User: The target is the DnaB-like N-terminal domain-containing DNA helicase protein from Phytoplasma.

Target sequence: MIEAERALLGVVLLNPKIISLVFNEITETDFYSPHHKYIFKAMKTLHQNNKEIDYVSISAILENEKLLKQIGGIDYLNELSYSMPSPRHLETYIDLIKETSLKR

Starting minibinder: QSPEEELMRELEEIAKKSGDLELVLIFLTVNFYFRNYFRAKAENPFFGDDADFSDEDIEDMKEKFERYAEKFFELLAKLLKENQ

Reply: All structures and binding outcomes here are computed predictions, not laboratory measurements.

User: With the starting binder as the template, does Leu21Tyr plus Met61Arg make predicted binding stronger or weaker?

Reply: Far weaker, with no reliable placement on the target. Leu21 on the binder's second helix rests against target Ile74, and Met61 on its third against target Leu14. A bulky ring or a charge may suit these hydrophobic contacts poorly.

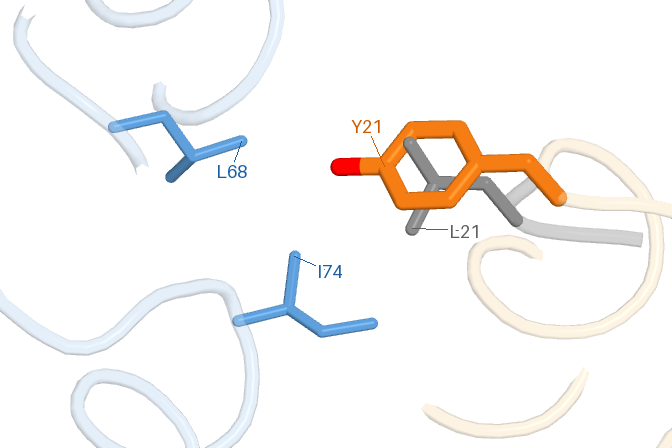
Leu21Tyr near target Leu68 and Ile74, with the old side chain gray, the new one orange and target residues blue. Dashes in these pictures mark polar contacts in a single prediction; only those that persist from model to model count as bonds in the text.

User: Is it true that Leu25Gln with Asp57Ser leaves predicted binding unaffected?

Reply: No, it drops sharply, and the docking becomes uncertain. Binder Leu25 nestles among target Tyr55, Val56, Ser59 and Ile74, while Asp57 only grazes target Asn15. A polar amide in that largely hydrophobic patch is the likelier cause.

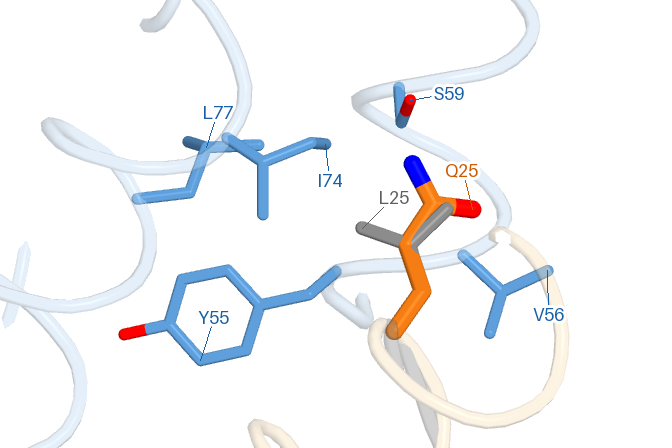
Leu25Gln, overlaid on the template's pose, with target Tyr55, Val56, Ser59 and Ile74.

User: Do Ile26Val, Arg35Ile and Asn36Asp make a better or a worse binder in the prediction?

Reply: A much worse one, without a dependable pose. In the template, Ile26 brushes target Val56, Arg35 lies against target Tyr82 and Met84, and Asn36 touches target Leu14 while hydrogen-bonding to the Ser83 backbone. Aspartate cannot donate a hydrogen bond as asparagine does, which may contribute.

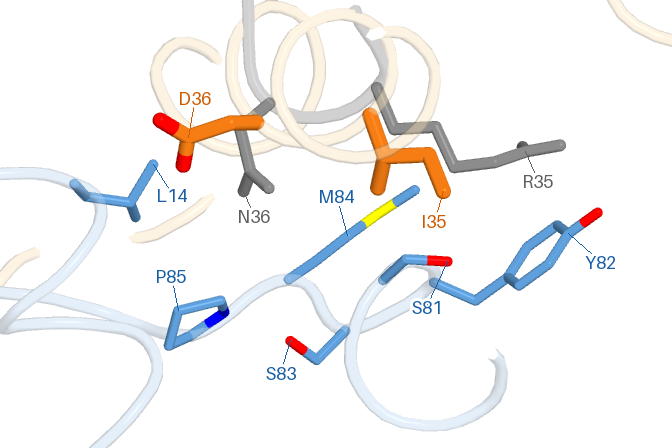
Asn36Asp and Arg35Ile, overlaid on the template's pose, with target Leu14, Tyr82, Ser83 and Met84.

User: Is the effect of Asp52Asn with Asp57Tyr on predicted affinity positive, negative or null?

Reply: Strongly negative, and no convincing complex forms. The binder's loop residue Asp52 sits along target Ser86, Pro87 and Arg88, hydrogen-bonding to the serine and forming a salt bridge with the arginine. Asparagine gives up that charge, though tyrosine might also crowd target Asn15.

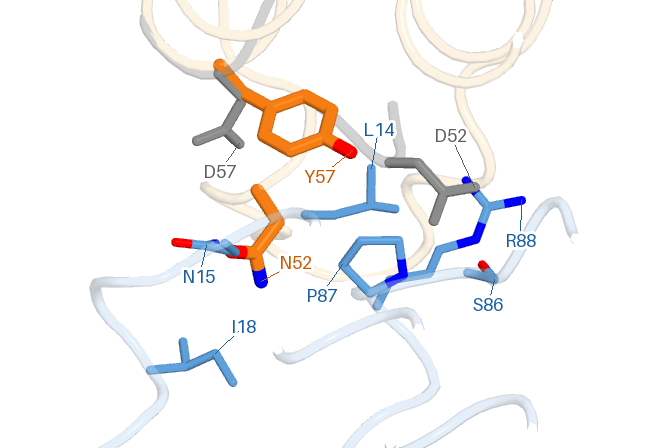
Asp52Asn and Asp57Tyr, overlaid on the template's pose, with target Asn15, Ser86, Pro87 and Arg88.

User: Is modelled binding worse or better with Asn31Tyr and Tyr68Lys?

Reply: Far worse, with the binder's position unresolved. Its Asn31 hydrogen-bonds to the side chain and backbone of target Ser81, and its Tyr68 leans on and hydrogen-bonds to target Glu52 and Asp54. Lysine complements those acids in charge, but shape and hydrogen-bond geometry may matter more at either site.

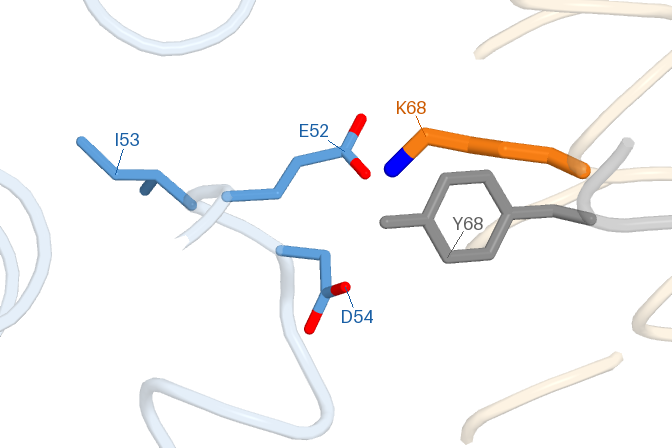
Tyr68Lys, overlaid on the template's pose, with target Glu52, Ile53 and Asp54.

User: Do Glu22Ser, Leu28Ala and Lys64Glu render the binder less effective in the prediction?

Reply: Yes, much less, and its placement is unreliable. Binder Leu28 fills the space between target Tyr55, Leu77, Asn78 and Ser81, where alanine probably leaves a hollow. Glu22 and Lys64 make only glancing contacts, although the new Glu64 could repel nearby target Glu52.

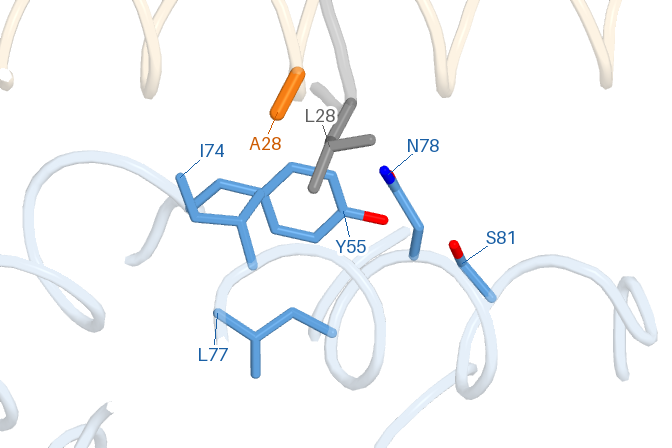
Leu28Ala with target Tyr55, Leu77, Asn78 and Ser81.

User: Which word fits predicted binding with Leu28Ile and Arg39Pro: stronger or weaker?

Reply: Weaker. Isoleucine keeps the same target neighbors as Leu28. Proline, however, loses Arg39's hydrogen bond to the target Pro85 backbone and most of its contact with Met84, and it may distort the helix. Binder Thr29 and Tyr68 also lose hydrogen bonds to target Tyr55 and Glu52, respectively. Proline looks the likelier cause.

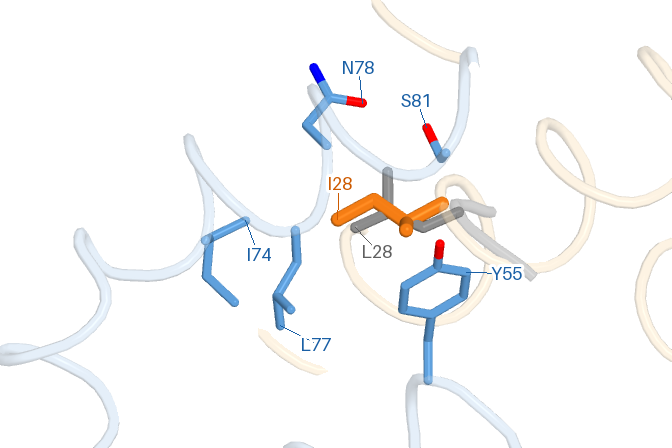
Leu28Ile with target Tyr55, Leu77, Asn78 and Ser81.

User: Would Glu22Leu with Leu25Trp leave computed binding where it is?

Reply: No, it falls steeply. Leu22 only skims the target, while Trp25 leaves target Val56 and Ile74 and reaches toward Leu62, Leu68, Ile71 and Leu77. New contacts appear elsewhere, but binder Glu56 loses its salt bridge to target Lys17, and Thr29 and Tyr68 lose hydrogen bonds. The large ring may shift the whole binder.

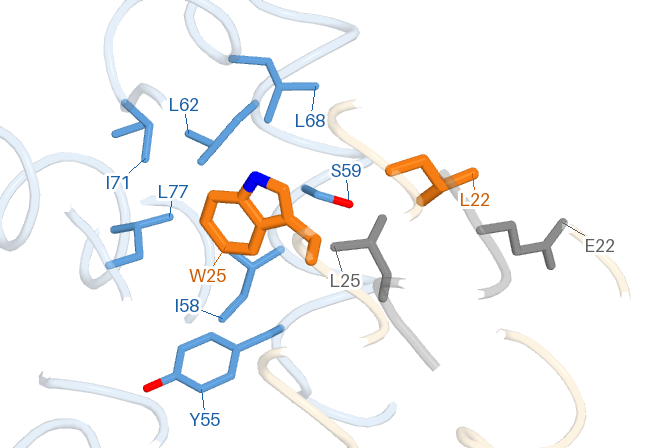
Leu25Trp and Glu22Leu with target Tyr55, Ser59, Leu62, Leu68, Ile71 and Leu77.

User: How do you assess Leu25Asn, Leu28Thr and Arg67Lys: a better or a worse predicted binder?

Reply: A far worse one, with no trustworthy docking. The leucines flanking target Tyr55 become smaller and polar, probably weakening the hydrophobic contact. Lysine retains the charge that binder Arg67 pairs with target Glu52, but has less reach.

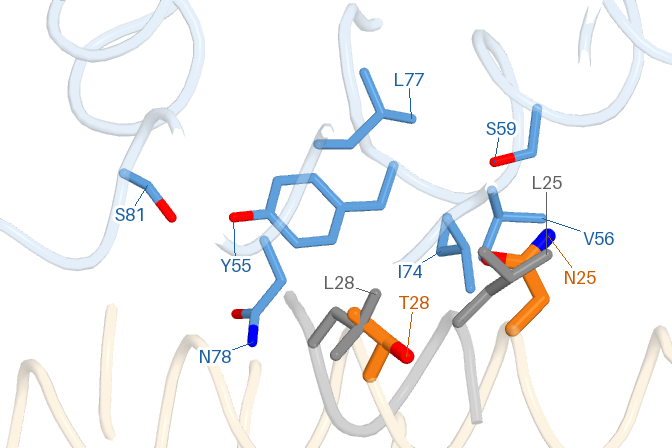
Leu28Thr and Leu25Asn with target Tyr55, Val56, Ile74 and Leu77.

User: Do Leu21Ala, Val24Gln and Arg35Met have a positive, negative or null effect on predicted affinity?

Reply: Positive, and this variant becomes the template. Ala21 draws back from target Ile74, while Gln24 makes fuller contact with it than valine did. Met35 stays against target Tyr82, offering the ring an uncharged, flexible partner, but leaves Met84. Binder Glu12 and Asn31 lose hydrogen bonds to target Tyr82 and the Ser81 backbone, respectively. The contacts do not clearly explain the gain, and no single change can take credit.

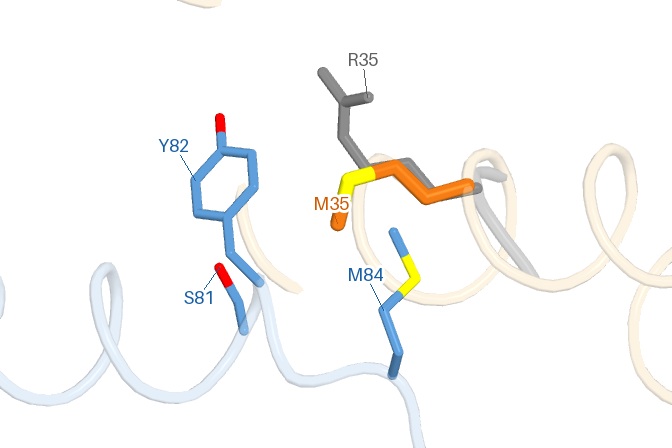
Arg35Met with target Ser81, Tyr82 and Met84.

User: On this template, is predicted binding worse or better with Glu12Val and Ala51Asp?

Reply: Much worse, and the pose is uncertain. Binder Glu12, on the first helix, now only brushes target Asn78 and Tyr82, and loop residue Ala51 hardly meets target Arg88. Such light contacts leave the drop unexplained.

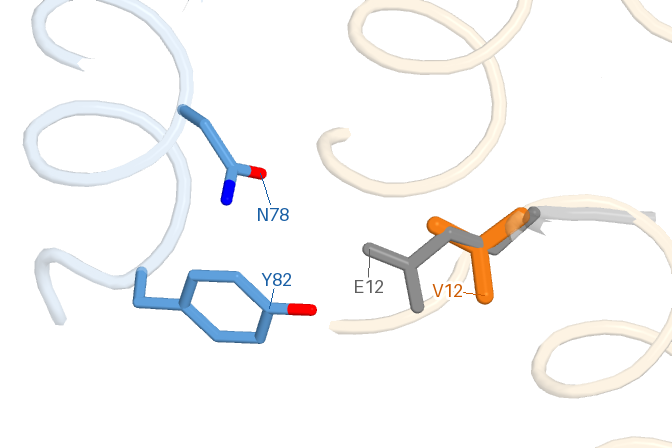
Glu12Val, overlaid on the template's pose, with target Asn78 and Tyr82.

User: Is the binder expected to be less effective with Leu28Ile and Tyr33His?

Reply: Yes, far less, with no settled binding position. Binder Tyr33 hydrogen-bonds to the backbone of target Leu13 and rests on Leu14, and the shorter histidine probably cannot do both. Isoleucine preserved position 28's contacts earlier, so suspicion falls mainly on histidine.

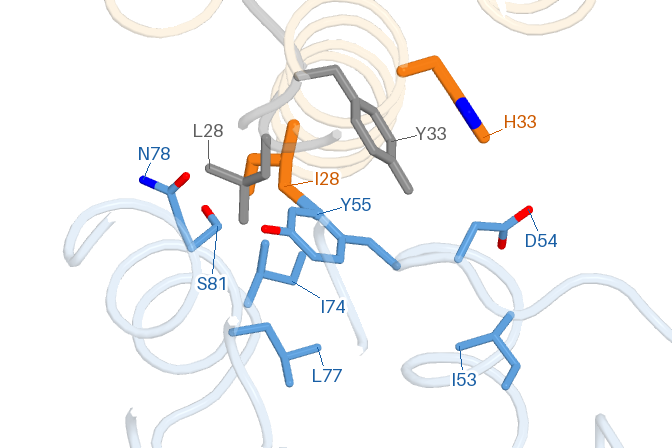
Leu28Ile and Tyr33His with target Asp54, Tyr55, Leu77 and Asn78.

User: Stronger or weaker: what is the prediction for Gln24Met, Phe32Leu and Asp52Thr?

Reply: Far weaker, without a credible complex. Binder Phe32 sits among target Gly10, Leu13, Leu14, Tyr55, Ser81 and Pro85, a pocket that leucine may underfill. Threonine also removes the acid beside target Ser86 and Arg88, and methionine alters the contact with target Ile74, so the blame cannot be separated.

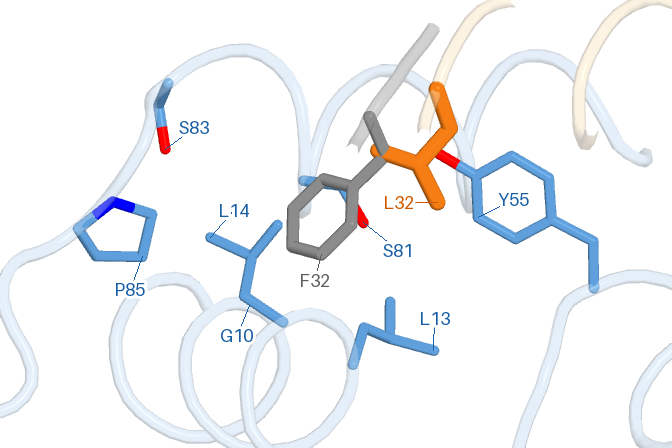
Phe32Leu with target Gly10, Leu13, Leu14, Tyr55, Ser81 and Pro85.

User: Is it true that Ala21Glu, Leu28Ile and Asp50Lys leave modelled binding unaffected?

Reply: Yes, essentially, so the template stays. Glu21 gains contact with target Ile74 but approaches the like-charged target Glu63. Ile28 keeps target Tyr55 and Asn78 while losing Leu77. Lys50 lacks the backbone hydrogen bond that Asp50 makes to target Arg88, and binder Phe32 slips off target Pro85. These shifts may be minor or may offset each other.

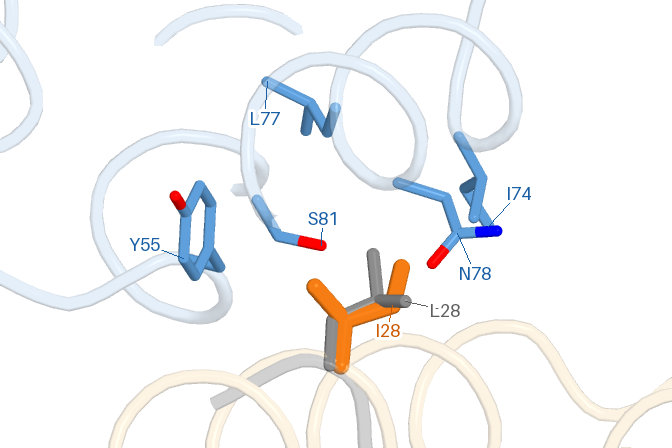
Leu28Ile with target Tyr55, Ile74, Leu77 and Asn78.

User: Do Gln24Leu, Thr29Tyr and Ala51Trp give a better or a worse predicted binder?

Reply: A much worse one, which cannot be placed reliably. Binder Thr29 lies close enough to hydrogen-bond to the target Tyr55 backbone, so there may be no room for a ring. Leu24 near target Ile74 or the bulky Trp51 near target Arg88 could also contribute.

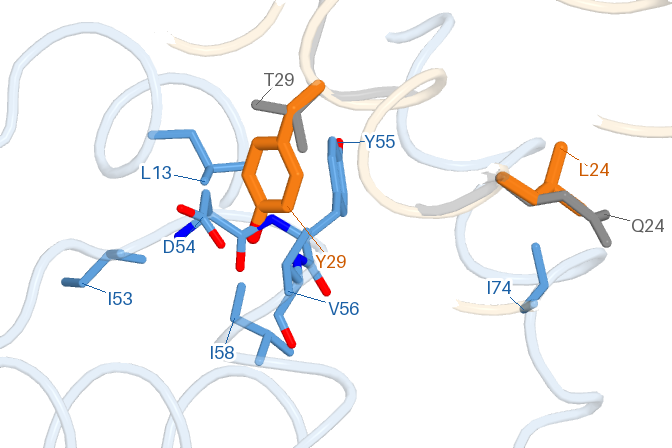
Thr29Tyr and Gln24Leu, overlaid on the template's pose, with target Asp54, Tyr55, Val56 and Ile74.

User: Is the computed effect of Met35Tyr with Arg67Glu on affinity positive, negative or null?

Reply: Negative. Tyr35 keeps target Tyr82 and adds Met84, but Glu67 replaces a salt bridge to target Glu52 with a like charge. Binder Lys64 pairs with that glutamate instead, apparently without making up the loss.

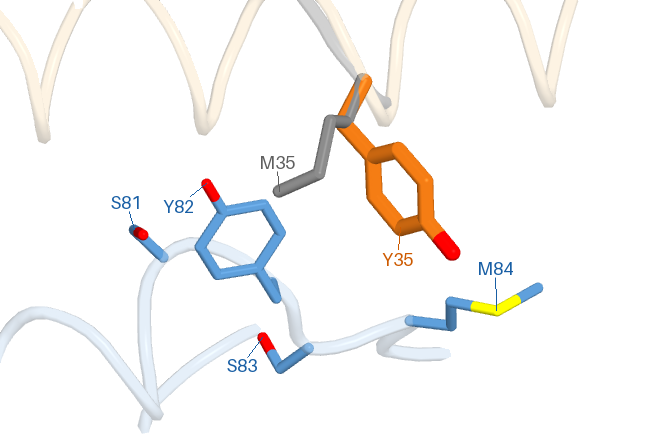
Met35Tyr with target Ser81, Tyr82, Ser83 and Met84.

User: Is predicted binding worse or better with Leu28Ile and Tyr37Leu?

Reply: Better, and both changes enter the template. Ile28 holds target Tyr55 and Asn78 but loses Leu77, and neither residue at binder position 37 touches the target consistently. Binder Gln24 loses contact with target Ile74, and Asp52 its hydrogen bond to the target Arg88 backbone. The contacts do not explain the gain. Leu37 might act through the binder's own fold, but neither change is tested alone.

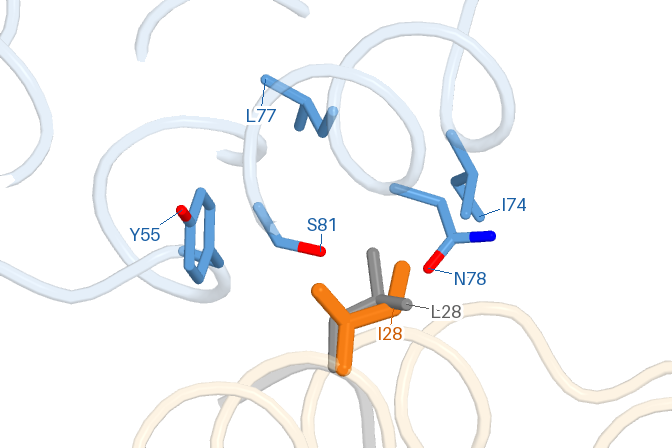
Leu28Ile beside target Tyr55, Ile74, Leu77 and Asn78.

User: Which design is best overall?

Reply: That last template, carrying Leu21Ala, Val24Gln, Leu28Ile, Arg35Met and Tyr37Leu. It is predicted to bind better than the starting design, with a confidently modelled interface.

Final sequence: QSPEEELMRELEEIAKKSGDAELQLIFITVNFYFMNLFRAKAENPFFGDDADFSDEDIEDMKEKFERYAEKFFELLAKLLKENQ

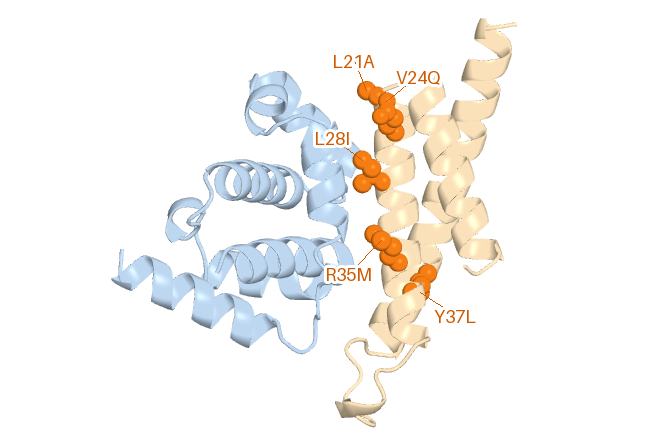
The final complex, with the target pale blue, the binder pale orange and side chains that differ from the start as orange spheres.

User: What does this target want from a binder?

Reply: The predictions favor a closely fitted hydrophobic face on the binder's second helix: Leu25 against target Val56 and Ile74, isoleucine or leucine at 28 against target Tyr55, and Phe32 in the pocket by target Leu13 and Leu14. Binder Tyr33, Asn36, Phe53 and Met61 also gather around target Leu14, while Met35 lies against target Tyr82.

Around this face, they favor complementary charges: binder Asp50 and Asp52 by the target's Ser86 to Arg88 loop, Glu56 opposite target Lys17, and Arg67 opposite target Glu52. Binder Asn31, Arg39 and Tyr68 supply hydrogen bonds to target Tyr82, the Pro85 backbone and Asp54, respectively.

They disfavor polar or oversized residues at binder position 25, small ones at 28, a ring at 29, shorter side chains at 32 and 33, proline at 39, losing the acid at 52 and placing one at 67. Every step combines changes, so these preferences for individual positions remain inferences.